Side-chain replacements in a minibinder against CutA1

The starting design was an 81-residue helical minibinder, modelled with its first and third helices against CutA1, a divalent ion tolerance protein from Methanohalophilus.

Target: MEFIIVYITTSDTVEARNIASELVSQGLVACVNMYPIRSVFMWEGEVNEDDEVVLFAKTTKNNFEPIRKLVRSIHSYELPAIVSWNIEGDSEFLEWISTSVSH

Starting design: GEDEEEIRIRGIKIIFMKFNKVKRAYKRFRKKNSPETREELREAIEELQEALEENGHYMKPEFLEEIKENLQEIIEDFRNQ

Co-folded model of the target and the binder:
Amino acid sequence: MEFIIVYITTSDTVEARNIASELVSQGLVACVNMYPIRSVFMWEGEVNEDDEVVLFAKTTKNNFEPIRKLVRSIHSYELPAIVSWNIEGDSEFLEWISTSVSH
Amino acid sequence: GEDEEEIRIRGIKIIFMKFNKVKRAYKRFRKKNSPETREELREAIEELQEALEENGHYMKPEFLEEIKENLQEIIEDFRNQ
Repeated sequence: MEFIIVYITTSDTVEARNIASELVSQGLVACVNMYPIRSVFMWEGEVNEDDEVVLFAKTTKNNFEPIRKLVRSIHSYELPAIVSWNIEGDSEFLEWISTSVSH
Repeated sequence: GEDEEEIRIRGIKIIFMKFNKVKRAYKRFRKKNSPETREELREAIEELQEALEENGHYMKPEFLEEIKENLQEIIEDFRNQ
């Protein structure tokens, strides 16, 4: 079983809380950390700078695609960042993730 | 059932899309107060108000209240400029 963090950027705290709540309540993630960030990016030919809120969701790799679909269905952005990477961790913590998202 | 869940999700997404549009328009208005940015913000505010009226009941009350409070602050600032 592979464990991952899913990284999702959002426009503000309210959207971030809404997405995090949906992911947890549907059993797709064990927990979500939310952090305010300052973003710099190219959009429509211009360099933009904005305040965003990023989500770090802890889950298993098999949940990535369901998470991606749910987030795309509720996210305000035309093209939100939804990316992931594999993690290693304390075995008891990883087991908690597994039991939190099994079903 | 499932059709109701799809409608709920879409309604919530519309609110967040319109809220994001208001915040972007407000940022442009604050950077440059012009007839064009004022009209953009006015239209965005109207669209969010309509989305809140039509879809607000799908959203958790606490999230709905936070959006409404932010919108009211923007409206008050817009009126004072």

On binder helix 1, F16 lay against target V14, E15 and N18, while I9, K13 and M17 met the target stretch from R72 to S76. Binder R8, K23 and K27 formed salt bridges with target E22, D12 and D50, respectively, and helix 3 covered target V14, R17 and N18. All structures were computational predictions, and all outcomes were computed from their interfaces rather than measured. Each mutant was compared with the template, the best design up to that point.

(1) M17Q was predicted to make no difference. In helix 1, glutamine rested against target S76 as methionine had, suggesting that a polar side chain of similar length could supply this contact. The template was retained.

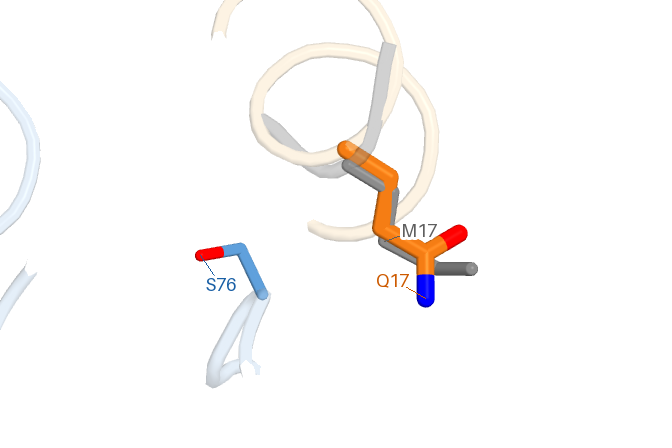
M17Q beside target S76, with the old side chain gray, the new one orange and the target's residues blue. In every panel, a dashed line is a polar contact in that particular model; only those that persist from model to model count as bonds in the text.

(2) Predicted binding deteriorated after F63K. The helix 3 ring had covered target V14, R17 and N18, and the mutant could not be placed reliably. Lysine probably suited this patch poorly because it brought a positive charge toward R17.

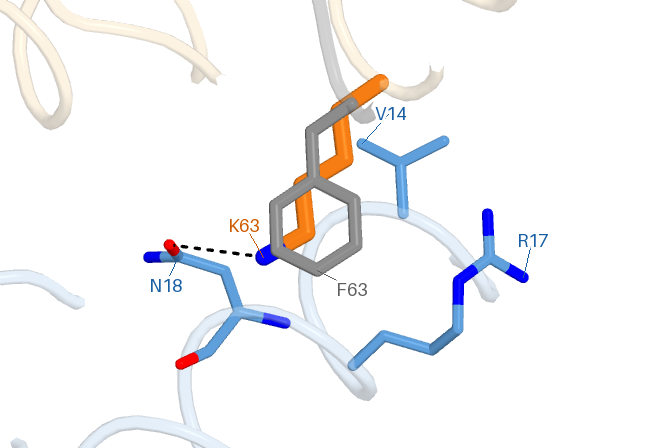
F63K with target V14, R17 and N18.

(3) M17K/N20S/E62W destabilized the modelled complex. Binder M17 had touched target S76, N20 had grazed target S11, S76 and Y77, and E62 had paired with target R17. Losing that salt bridge may have mattered, but no dependable pose emerged and the replacements were not separated.

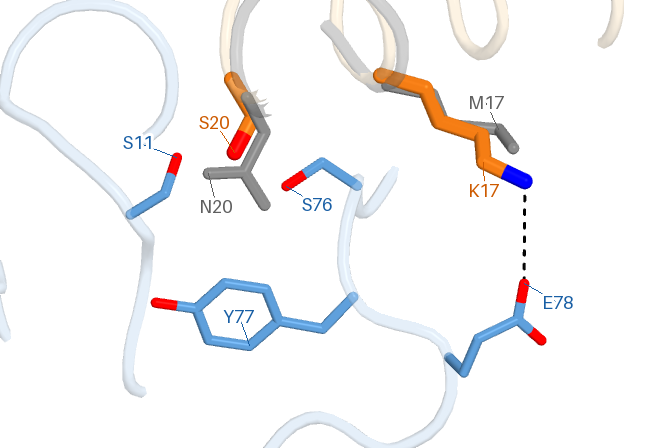
N20S and M17K with target S11, S76, Y77 and E78.

(4) For M17W/K27L/E62S, the computed call was worse. The replacements put a bulky ring at the position facing target S76 and removed the charges that had paired with target D50 and R17. Any of these could have contributed, and the mutant's placement was uncertain.

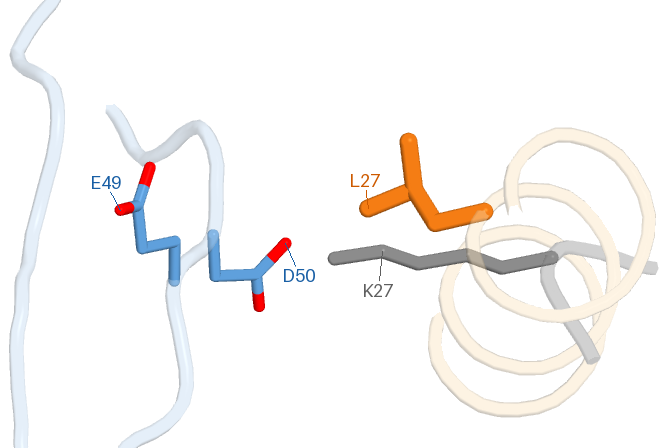
K27L with target E49 and D50.

(5) Modelled binding weakened after I12V/F16W/F63S. Binder I12 had only brushed target N18, but F16 and F63 had both lain against target V14 and N18. Enlarging one ring while removing the other plausibly disrupted this shared patch, although no reliable pose was available to show it.

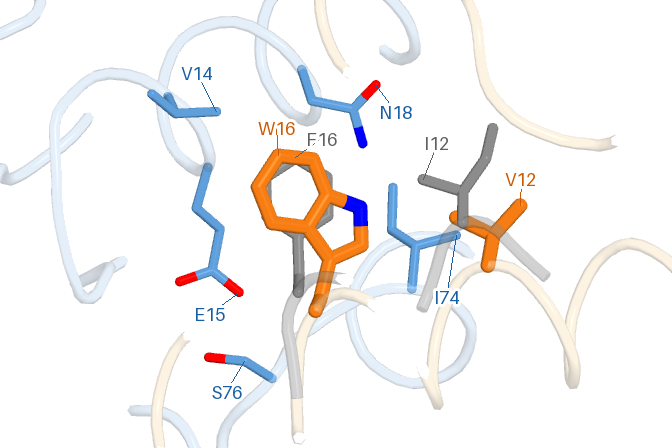
F16W and I12V with target V14, E15, N18, I74 and S76.

(6) K13D/N20Y/K60N was predicted to destabilize the complex. Binder K13 had hydrogen-bonded to the backbone of target R72, and loop residue K60 to target S21. Aspartate cannot donate lysine's hydrogen bond, asparagine has less reach, and tyrosine may have crowded target S11 and S76. The binding mode was unresolved, leaving the cause open.

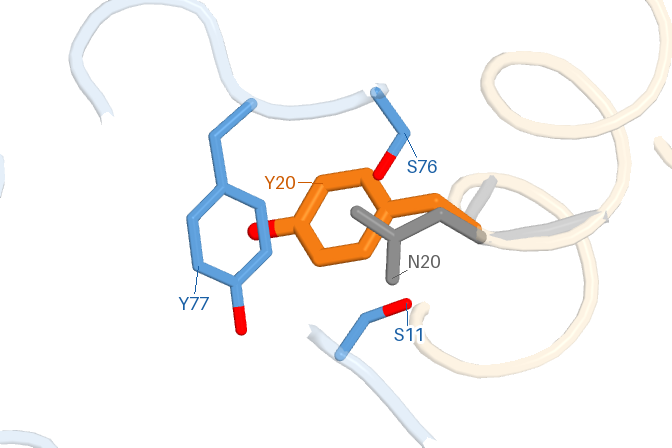
N20Y, with the mutant laid onto the template's pose, beside target S11, S76 and Y77.

(7) E40A/E46A/Q49R made no difference to the prediction. These helix 2 positions had no persistent target contact before or after replacement, and the starting design remained the template.

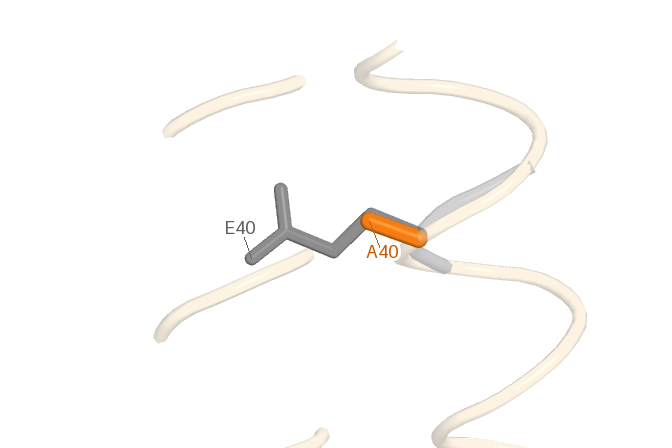
E40A, with no target residue near enough to be drawn.

(8) Predicted binding improved greatly after F16H. Histidine kept phenylalanine's contacts with target V14, E15 and N18 and added a hydrogen bond to N18. A compact ring with polar nitrogens apparently suited this partly polar site better than a hydrocarbon ring. Elsewhere on helix 1, I12 gained contact with target I74, F19 met target D12, and K23 hydrogen-bonded to the backbone of target S11. This mutant became the template.

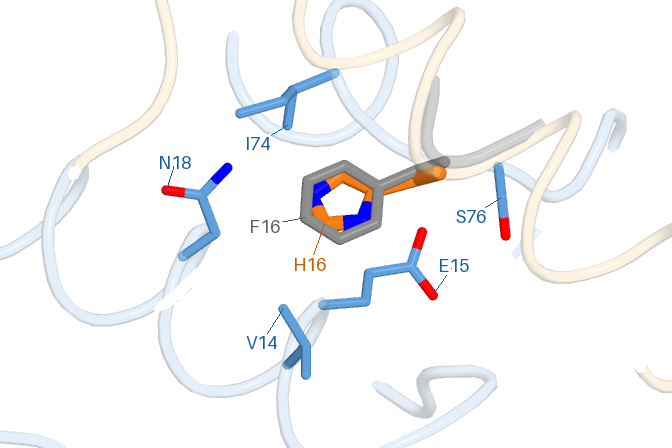
F16H with target V14, E15, N18, I74 and S76.

(9) I9A left the computed stability of the complex essentially unchanged. Alanine kept the contact with target S73 but lost I74. Binder K13 traded packing against target H75 for a hydrogen bond to its backbone, and H16 reached target S76, perhaps offsetting the loss. The replacement was not adopted.

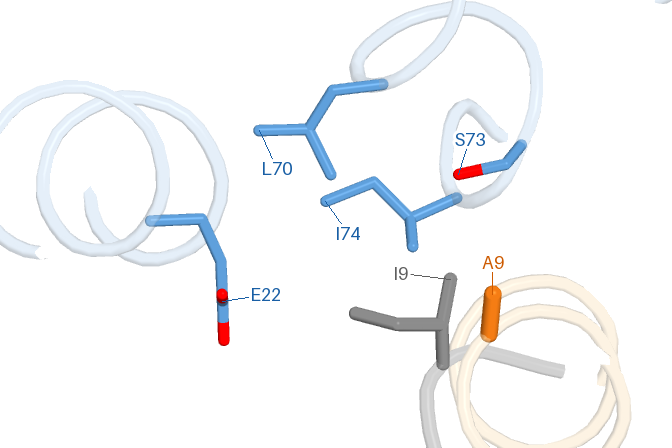
I9A with target E22, L70, S73 and I74.

(10) M17Q, now on the template carrying H16, was predicted to be far worse. Glutamine still touched target S76, and binder N20 even gained hydrogen bonds to target S11 and S76. The contacts did not explain the decline.

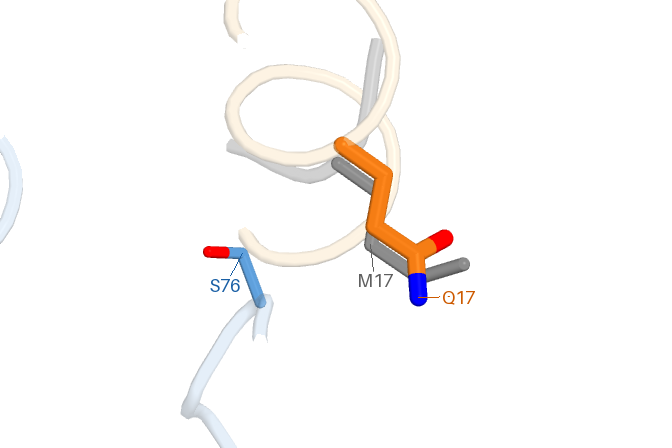
M17Q with target S76.

(11) Modelled binding improved after I9A/F19H/N70R. Binder A9 kept target S73 and lost I74, H19 only skimmed target D12 where F19 had pressed against it, and position 70 in helix 3 made no lasting contact in either form. Binder K13 gained target S73 and a hydrogen bond to the H75 backbone, H16 reached target S76, and K23 lost its packing against target D12. Binder E5 also no longer sat near target E22, which may have eased repulsion. I9A alone had been neutral, so the gain seemed to need at least one of the other replacements. All three were carried into the new template.

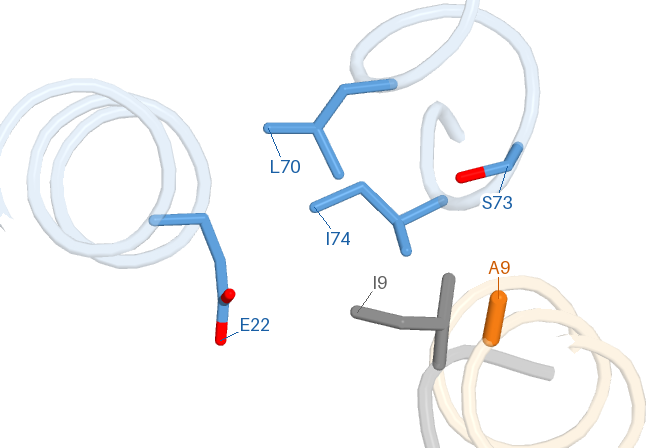
I9A with target E22, L70, S73 and I74.

(12) M17Q on this template left the predicted complex about as stable as before and was not kept. Both side chains rested on target S76. The effect of this replacement thus appeared to depend on the surrounding sequence.

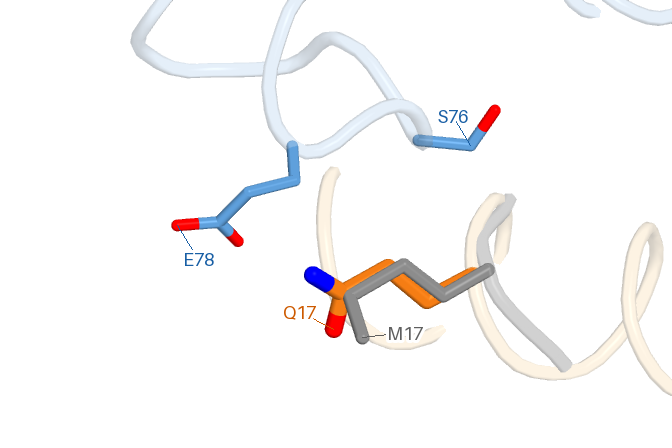
M17Q with target S76 and E78.

(13) For I12M/R24K/F63L, the predicted call was worse. Binder M12 only grazed target I74, against which isoleucine had been seated, and K24 lost arginine's salt bridge to target D50. Binder L63 kept target R17 and N18 but touched V14 instead of S21. Binder K23 also lost its links to target D50 and D51. Weaker pairing with this acidic strand was one plausible cause among several.

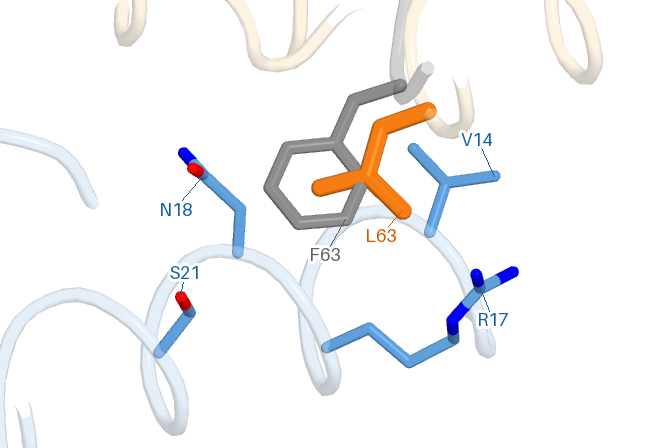
F63L with target V14, R17, N18 and S21.

(14) Computed binding deteriorated after A9P/R24N/I67L. Binder P9 and L67 preserved the contacts with target S73 and V14, respectively, whereas N24 reduced the salt bridge with target D50 to a glancing contact. The lost charge pair could have been responsible, as could strain from proline within helix 1.

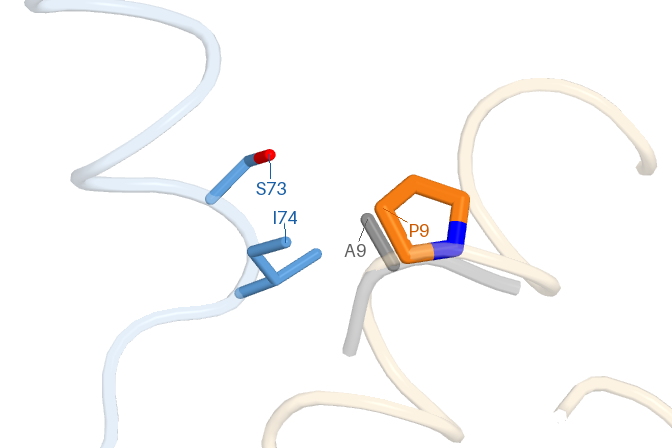
A9P with target S73 and I74.

(15) I12V/K13D/H16M strongly destabilized the modelled complex. In the template, I12 had leaned on target I74, K13 had hydrogen-bonded to the backbone of target R72 and H75, and H16 to target N18. The mutant had no trustworthy pose. Aspartate and methionine probably could not replace those bonds, though no single replacement could be blamed.

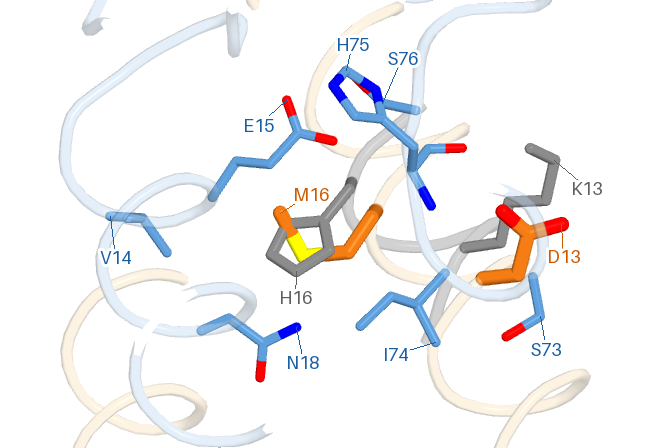
H16M and K13D with target V14, E15, N18 and S73 to S76.

(16) K23R was computed to make no difference and was not adopted. Arginine kept the hydrogen bond to the backbone of target S11 and gave up D50 and D51 for contact with D12, apparently an even exchange.

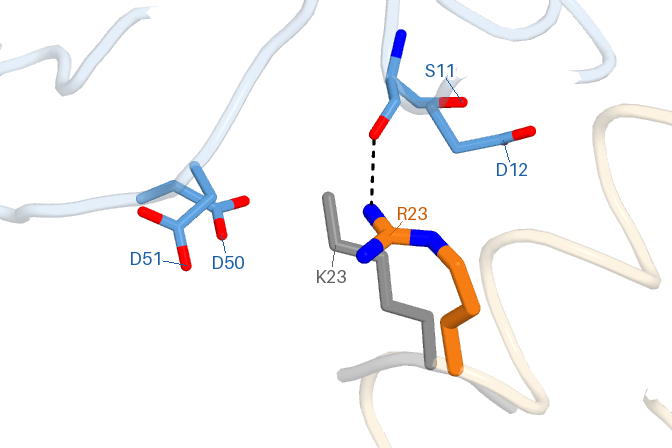
K23R with target S11, D12, D50 and D51.

(17) Predicted binding remained comparable after E46A. Neither side chain at this helix 2 position engaged the target consistently, and the template stood.

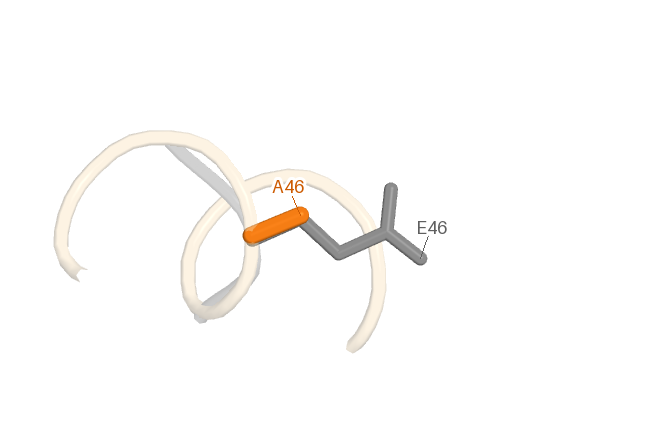
E46A, with no target residue near enough to be drawn.

The best design overall was mutant 11, which carried I9A/F16H/F19H/N70R. It was predicted to bind far better than the starting design, with a confidently modelled interface.

Final design: GEDEEEIRARGIKIIHMKHNKVKRAYKRFRKKNSPETREELREAIEELQEALEENGHYMKPEFLEEIKERLQEIIEDFRNQ

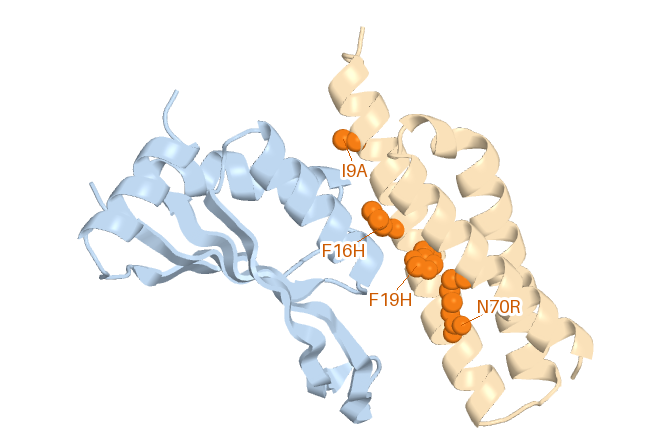
The final complex, with the target pale blue, the binder pale orange and side chains that differ from the start as orange spheres.

The predictions favored an interface carried mainly by binder helix 1. The clearest preference was at position 16, where histidine both covered target V14, E15 and N18 and hydrogen-bonded to N18. The favored design also had isoleucine at 12 against target I74, lysine at 13 donating hydrogen bonds to the target backbone, and positive side chains at 23, 24 and 27 near target D50, although support for these came largely from contacts and combined replacements. Alanine sufficed at 9, and methionine was the safer choice at 17. On helix 3, the models favored retaining F63 over target R17 and N18, with binder E66 and I67 against target V14, whereas the tested helix 2 positions tolerated change. The changes to avoid, by these predictions, were lysine at 63 and combinations that put an acid at 13, introduced proline into helix 1 or removed salt bridges to target D50.